Substitutions in a minibinder against an integrase-like protein

The starting design is a helical minibinder of 69 residues, modelled against an integrase-like protein from Actinomycetes, possibly a single domain of it.

Target sequence: MIDRVRRQFRASAPDRLWFTDLTAIRTSEGFLRAAVVLDAHNRQVISWSTDTYETPKTVIRAFREAIDIRRPAPGCIIHSDRGYQFTSHEWHELAARHGLVVSLGERKSALDNAAMESWFGSLKNEDIHPGGAIKTFADARSRLFHYIWDYNNHRLHSALGYRTPAAYAMLST

Starting binder sequence: MSKSEKLEEFRKKKGLTQEDLFALRQFVVGQGLKKEAHKGKKELVKINPNLDEELVKEFIDFYYEIINE

In silico complex, binder last:
Amino acid sequence: MIDRVRRQFRASAPDRLWFTDLTAIRTSEGFLRAAVVLDAHNRQVISWSTDTYETPKTVIRAFREAIDIRRPAPGCIIHSDRGYQFTSHEWHELAARHGLVVSLGERKSALDNAAMESWFGSLKNEDIHPGGAIKTFADARSRLFHYIWDYNNHRLHSALGYRTPAAYAMLST
Amino acid sequence: MSKSEKLEEFRKKKGLTQEDLFALRQFVVGQGLKKEAHKGKKELVKINPNLDEELVKEFIDFYYEIINE
């Protein structure tokens, strides 16, 4: 099996495997596109970005910022689905320039990008749906910002020994 | 001077922690556009008492200056 995301990386260092995906959040003004980059080791959201229309810039901006923040060593895997944003020349060029290995799912199984599907599912079930109808892009961005901040700093994970992503990231340094 | 070095200089000049800088960066990039970051800056201030709207405004302007160089 060459599905690099099925391996357990809990005992590994940060910046060995990153998950990314794009989702759409409905508002009265239209769909807000949101891209997130998540570290598989410490479960921290490293970066995120949004746009109000379909563009490959959304995922590129998030990916570039994650690289700038973490400065990963060559060999770090960036895993996503096979959306056109993740098969683009610009995506592959950015990864190659910094020595990251592109991993694409969707060919393997329904669980191939399960971490991101679960993360976006929790966002929608815990914040978007209970918060009621979202009227503006600004409100959607605000809710997303608060959810990510709270997730990194307050969400306890049994896989991290009941620590938050931020606290666990500090132990790995 | 690299982008990283400029951001570190801003952090030191303003007396910010690494956590403050990380929050500022995530916020600005998350908004996608400069004008959207300005519209949303009050939300960052609500969760981080070390920041105020003027400081966040300064960072947004600075961030977009250095990425356009």

The binder's second helix lies along the target strand running from Ile46 to Thr50, hydrogen-bonding to its backbone. Binder Arg25 and Lys3 pair with target Glu65 and Asp68, while the third helix meets the target helix bearing Arg141, Phe145 and Trp149. All structures and binding effects here, however believable, are computed rather than measured. Each variant is made from, and compared with, the incumbent, the best design so far.

1. Problem: Binder Phe27 rests against target Phe145. What does Phe27→Leu do? Solution: The modelled interaction gets weaker. Leu27 only grazes Phe145, and binder Val29 loses its hold on target Ser49 and Arg61. The smaller side chain probably cannot replace the broad contact between aromatic rings. The starting design remains the incumbent.

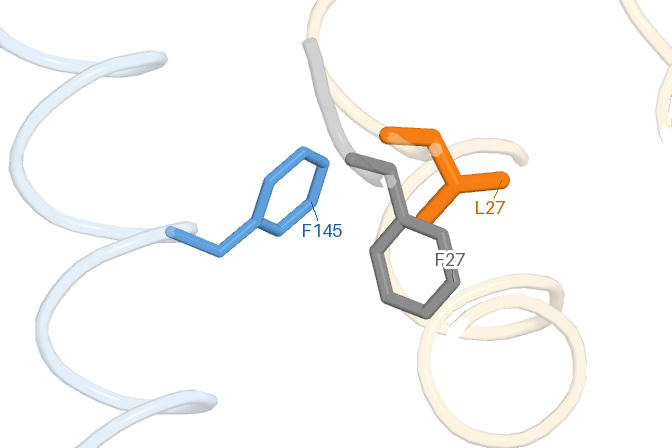
Phe27→Leu beside target Phe145, with the old side chain gray, the new one orange and target residues blue. Each close-up shows one of several predicted models, with close polar atoms joined by dashes; the description keeps to bonds found in a majority of the models.

2. Problem: Binder Leu33 sits in a loop, with no lasting contact to the target. How does Leu33→Glu fare? Solution: Predicted affinity is much higher, and this variant becomes the incumbent. Glu33 lies near target Asp51, which should repel it, so the contacts do not explain the gain. Perhaps an exposed loop is better served by a polar residue.

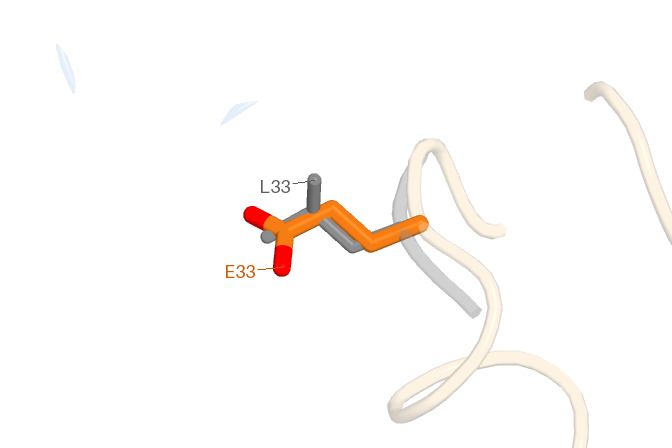
Leu33→Glu, with no target residue near enough to be drawn.

3. Problem: Binder loop residue Gly32 brushes target Ser49, Thr50 and Arg61, and binder Leu44 touches target Phe145. What follows from Gly32→Ala with Leu44→Ile? Solution: The modelled interface deteriorates sharply, and both are dropped. Ala32 leans on Arg61 and Ile44 still reaches Phe145, but binder Gln31 loses its backbone hydrogen bond to target Arg141. The loop may need glycine's flexibility, or the helix may dislike isoleucine's branching.

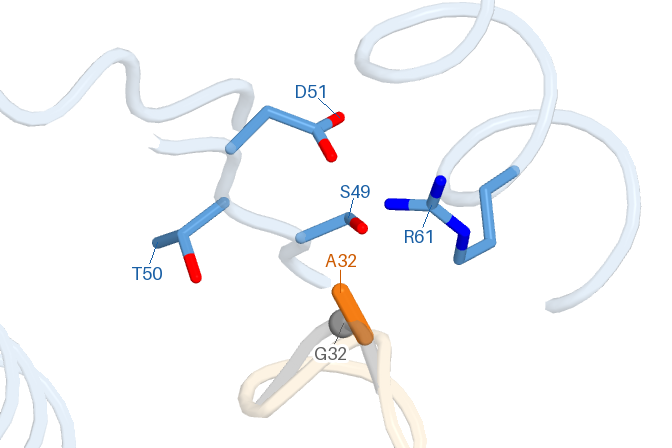
Gly32→Ala near target Ser49, Thr50, Asp51 and Arg61.

4. Problem: In the second helix, binder Phe22 nestles against target Gln44, Ile46 and Ile69. What is the effect of Phe22→Tyr? Solution: Predicted affinity falls, so Phe22 stays. Tyr22 hydrogen-bonds to the backbone of target Val45 and Ile46 and keeps Ile69, but no longer packs against Gln44 or Ile46. The new bonds apparently fail to repay the lost packing and the cost of stripping water from a hydroxyl.

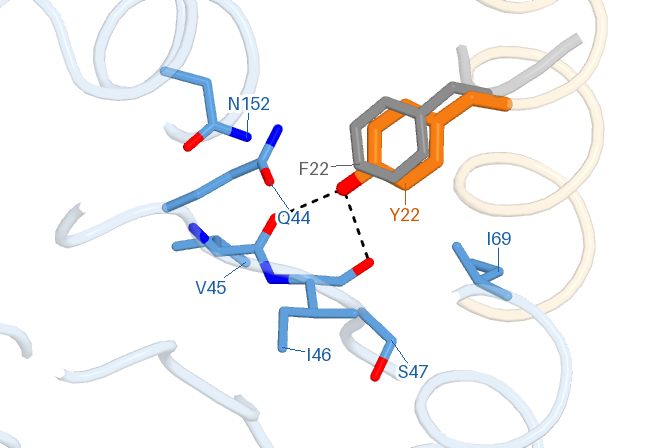
Phe22→Tyr among target Gln44, Val45, Ile46 and Ile69.

5. Problem: From the third helix, binder Glu43 hydrogen-bonds to target Ser142 and His146 and touches Phe145. What happens with Glu43→Leu? Solution: This is predicted to diminish binding greatly, and Glu43 is retained. Leu43 merely rests on Ser142. A hydrocarbon cannot accept hydrogen bonds, which probably leaves the target's serine and histidine poorly satisfied.

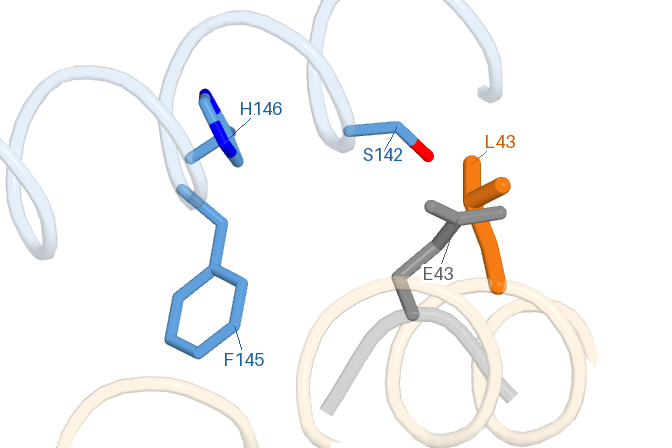
Glu43→Leu facing target Ser142, Phe145 and His146.

6. Problem: Binder Gln26 hydrogen-bonds to the backbone of target Val45 and Ile46 and touches Trp48, while binder Ile47 meets target Phe145 and Trp149. What comes of Gln26→Leu with Ile47→Val? Solution: The modelled interaction gets stronger, and both enter the incumbent. Leu26 lies against target Ser47 and Trp48, with a backbone hydrogen bond to the latter, and Val47 keeps both aromatic partners. Binder Ala23 now reaches Trp149, and binder Gln31 bonds through its backbone to target Thr50. Snugger nonpolar packing may be responsible, though neither substitution can be credited alone.

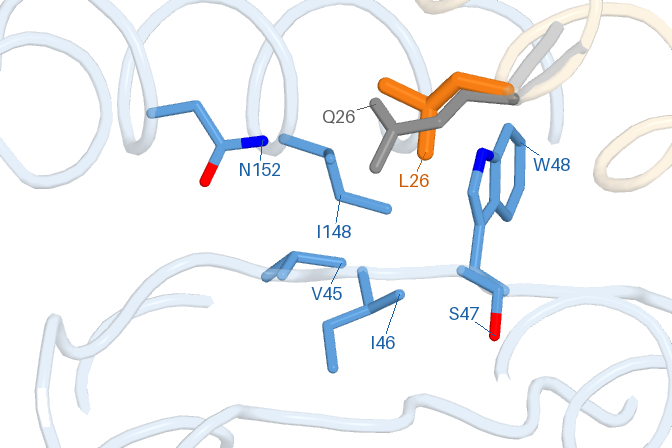
Gln26→Leu beside target Val45, Ile46, Ser47 and Trp48.

7. Problem: Binder Arg25 forms a salt bridge with target Glu65 and lies across Glu65 and Ile69. How does Arg25→His compare? Solution: Predicted affinity is far lower, and Arg25 stays. His25 touches the same residues but offers only a hydrogen bond in place of the salt bridge, and binder Phe22 and Val29 lose contacts. Shorter and mostly uncharged, histidine seems a poor substitute beside this acidic patch.

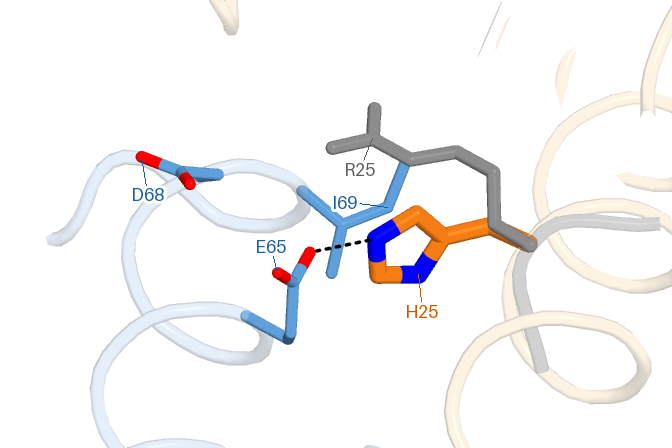
Arg25→His near target Glu65, Asp68 and Ile69.

8. Problem: Binder Glu43 still touches and hydrogen-bonds to target Ser142 and His146. What does Glu43→Asp bring? Solution: Predicted affinity rises, and Asp43 is carried forward. It keeps those hydrogen bonds and also contacts target Phe145. Given the leucine result, the carboxylate appears to matter, and a shorter side chain may place it with less loss of flexibility.

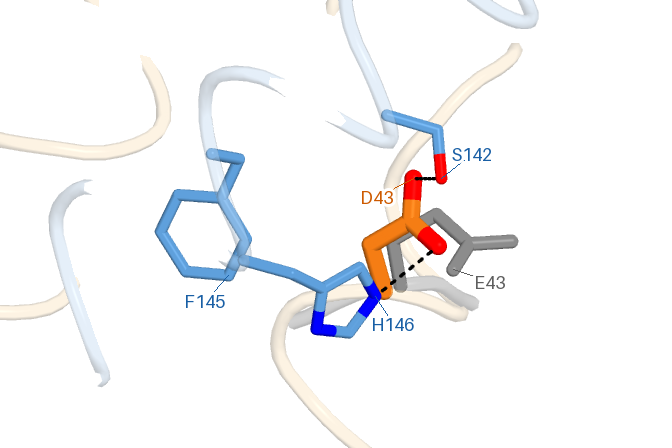
Glu43→Asp with target Ser142, Phe145 and His146.

9. Problem: Binder Lys14, in the first helix, has no regular target partner, while binder Glu36 forms a salt bridge with target Arg141. What results from Lys14→His with Glu36→His? Solution: Predicted affinity is about the same, and the incumbent stands. His14 stays clear of the target and His36 hydrogen-bonds to Arg141, while binder Gln31 loses its backbone bonds to target Thr50 and Arg141. This salt bridge looks replaceable, at least in this pairing.

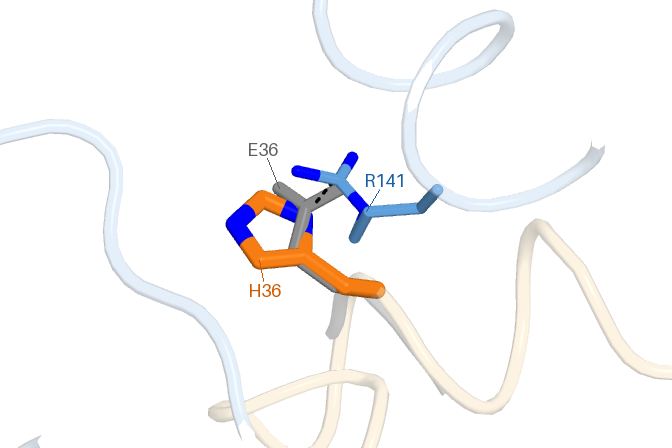
Glu36→His beside target Arg141.

10. Problem: Binder Ser4 skims target Arg71, and binder Arg25 pairs with target Glu65. Where do Ser4→Tyr and Arg25→Tyr lead? Solution: The modelled interaction gets much weaker, and neither is kept. The binder settles in a different position, with Tyr25 hydrogen-bonding to the backbone of target Leu111 and Asp112, and Tyr4 grazing target Glu117. Losing the arginine's charge is a plausible cause, as with histidine, but Tyr4 may contribute.

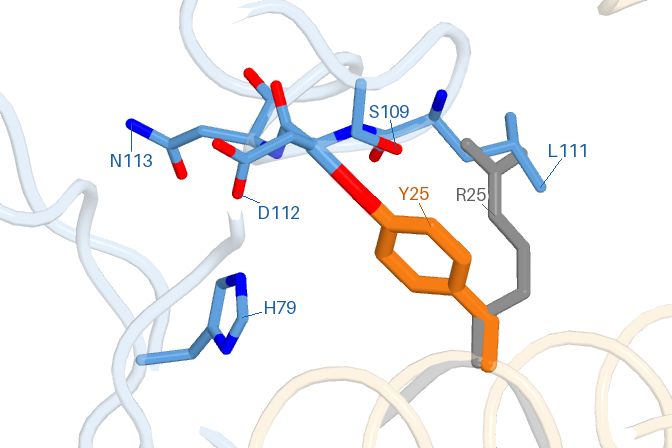
Arg25→Tyr near target Leu111 and Asp112, with the old binder laid onto the new pose.

11. Problem: Binder Phe27 still meets target Phe145. What does Phe27→Leu do in the present incumbent? Solution: Predicted affinity falls steeply, so Phe27 remains. Leu27 does reach Phe145 this time, but binder Leu26, Val29 and Gly30 lose contacts with target Ser47, Ser49 and Trp48, respectively. The larger ring may help seat the whole helix along the strand.

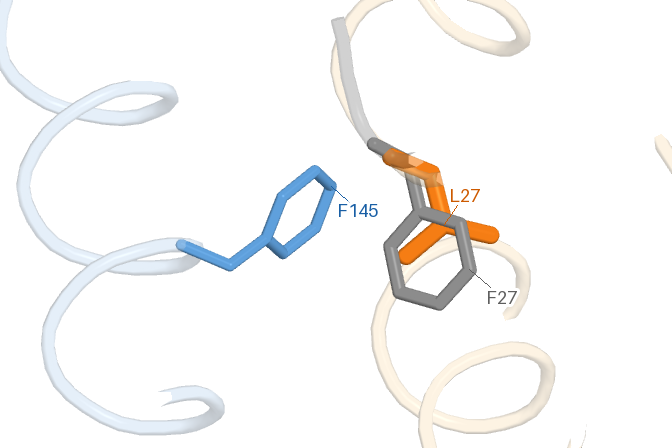
Phe27→Leu next to target Phe145.

12. Problem: Binder Lys3 forms a salt bridge with target Asp68, and the backbone of binder Gly30 hydrogen-bonds to target Trp48 and Thr50. What about Lys3→Arg with Gly30→Ser? Solution: The modelled interface deteriorates severely, and both are discarded. The binder cannot be placed reliably, so no contacts can be read. Arginine preserves the charge, whereas serine adds bulk where the backbones meet closely, making Ser30 the likelier, though unproven, cause.

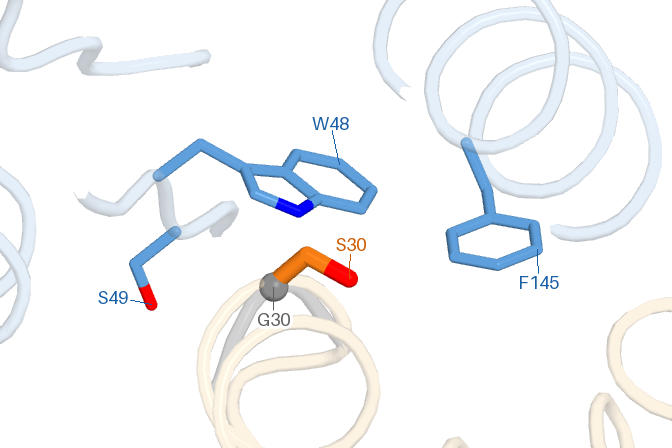
Gly30→Ser near target Trp48, Ser49 and Phe145, with the variant laid onto the earlier design's pose.

13. Problem: Binder Lys3, early in the first helix, pairs with target Asp68. How does Lys3→Leu fare? Solution: Predicted affinity hardly moves, and Lys3 stays. Leu3 rests against Asp68, and binder Ser2 and Ser4 gain hydrogen bonds to target Arg71 and Asp68, respectively, while binder Tyr63 loses its bond to target Glu65. The serines may compensate, or this peripheral salt bridge may be worth little.

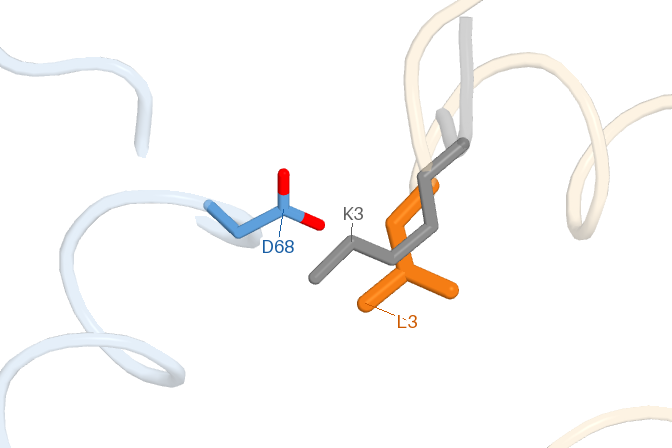
Lys3→Leu beside target Asp68.

14. Problem: Binder Glu19 just brushes target Met170, while binder Val29 touches target Arg61 and Glu65 and bonds through its backbone to Ser49. What follows from Glu19→Asp with Val29→Phe? Solution: The pair is predicted to diminish binding and is not adopted. Asp19 has no lasting partner. Phe29 spreads over target Ser47, Trp48, Glu65 and Ile69, but the Ser49 bond and binder Arg25's salt bridge disappear. The ring probably crowds its neighbours, though its effect is not isolated.

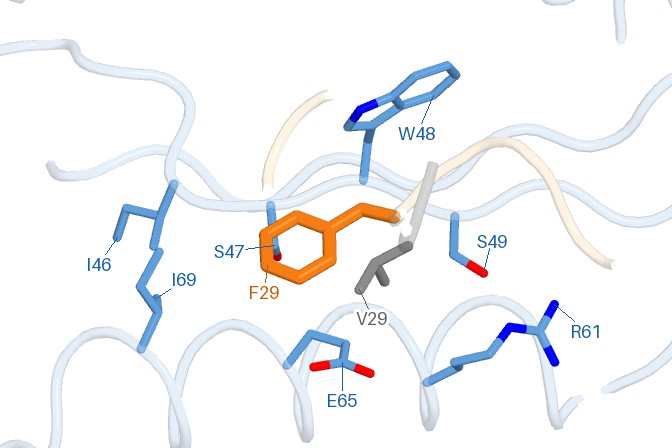
Val29→Phe among target Ser47, Trp48, Ser49, Arg61, Glu65 and Ile69.

15. Problem: Binder Gln31 hydrogen-bonds through its backbone to target Thr50 and Arg141. What is the effect of Gln31→Met? Solution: The modelled interaction is essentially unchanged, as is the incumbent. Met31 keeps those bonds and adds packing against target Arg141 and Phe145. The backbone seems to do the useful work here, with the extra contact adding little.

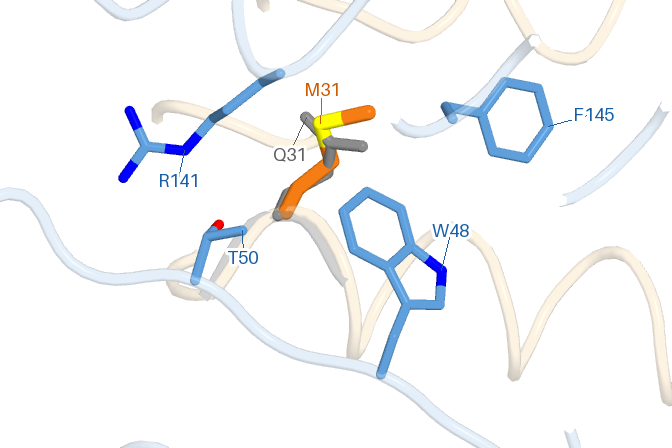
Gln31→Met near target Trp48, Thr50, Arg141 and Phe145.

16. Problem: Binder Phe27 touches target Phe145, and binder Val47 touches both Phe145 and Trp149. What happens with Phe27→Ile and Val47→Asn? Solution: Predicted affinity is far lower, and both are rejected. No dependable binding arrangement emerges. Removing the ring, as in the leucine variants, and putting a polar amide against aromatic residues could each disrupt this hydrophobic cluster.

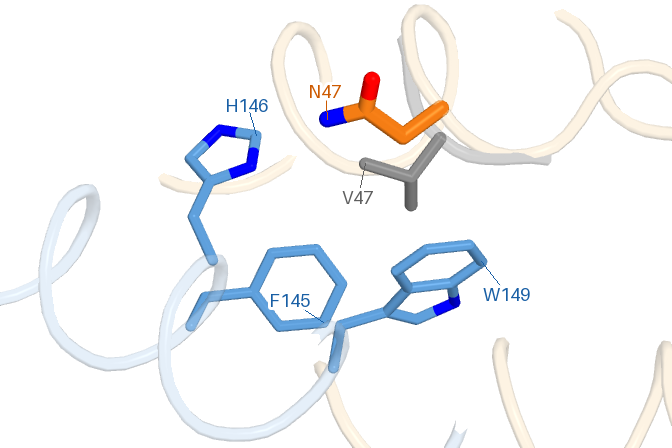
Val47→Asn near target Phe145, His146 and Trp149, with the variant laid onto the earlier design's pose.

17. Problem: Binder Leu26 lies against target Ser47 and Trp48, and the backbone of binder Gln31 bonds to target Thr50 and Arg141. How do Leu26→His and Gln31→Asn compare? Solution: The modelled interaction gets markedly weaker, so neither is kept. His26 hydrogen-bonds to Trp48 and the backbone of target Val45 but gives up Ser47, and Asn31 loses the Thr50 bond. Position 26 may prefer nonpolar packing to hydrogen bonding, although Asn31 could share the blame.

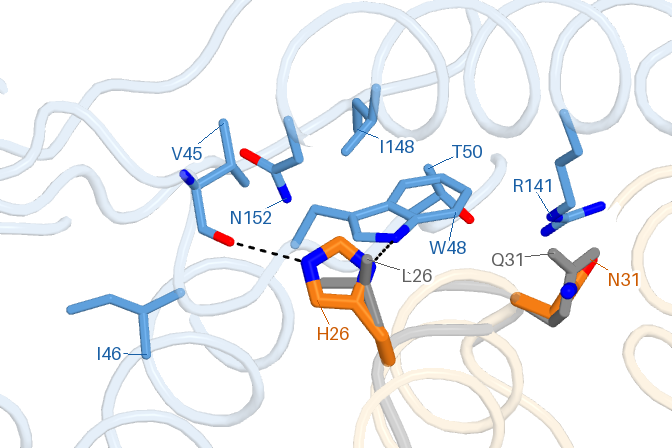
Leu26→His and Gln31→Asn with target Val45, Trp48, Thr50 and Arg141.

18. Problem: Binder Glu19, in the second helix, makes glancing contact with target Met170. What does Glu19→Ala do? Solution: Predicted affinity holds about level, and the incumbent is retained. Ala19 makes no sustained contact with the target, suggesting that this side chain contributes little to the interface.

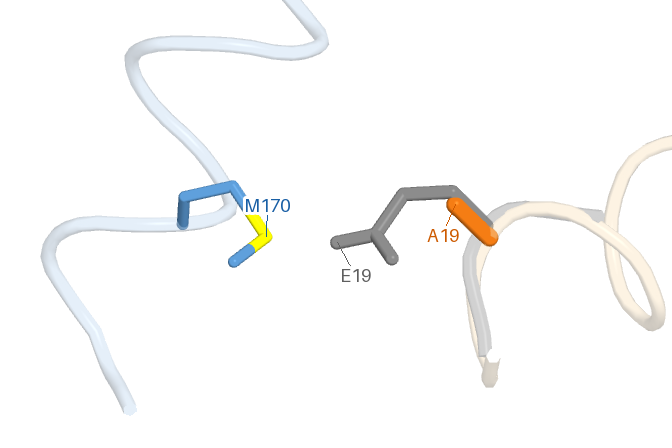
Glu19→Ala near target Met170.

The best design overall is variant 8, carrying Gln26→Leu, Leu33→Glu, Glu43→Asp and Ile47→Val. Its interface is modelled with confidence, and its predicted affinity is much higher than the starting design's.

Final binder sequence: MSKSEKLEEFRKKKGLTQEDLFALRLFVVGQGEKKEAHKGKKDLVKVNPNLDEELVKEFIDFYYEIINE

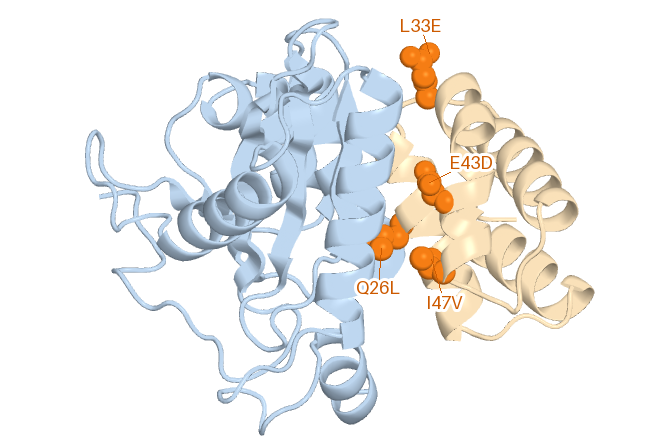
The final complex, with the target pale blue, the binder pale orange and the side chains that differ from the start as orange spheres.

Against this target, the predictions favor a helix held close to the strand at target Trp48 to Thr50, with binder Gly30 at the point of backbone contact. Around it they favor nonpolar side chains: binder Phe22 against target Ile46 and Ile69, Phe27 against target Phe145 and, on evidence from paired substitutions, Leu26 against target Trp48, a compact Val29, and Val47 against target Phe145 and Trp149.

The favored charged residues are binder Arg25 for target Glu65, a short carboxylate at binder position 43 for target Ser142 and His146, and binder Glu33, whose benefit is unexplained. Binder positions 3, 14, 19 and 36 look more tolerant, and position 31 accepts methionine.

The predictions discourage adding a hydroxyl to binder Phe22, shrinking Phe27, or removing the charge at position 25 or 43. Less certainly, they disfavor enlarging binder Val29, Gly30 or Gly32, and placing polar groups at positions 26 and 47. New hydrogen bonds seem a poor trade when they cost existing packing.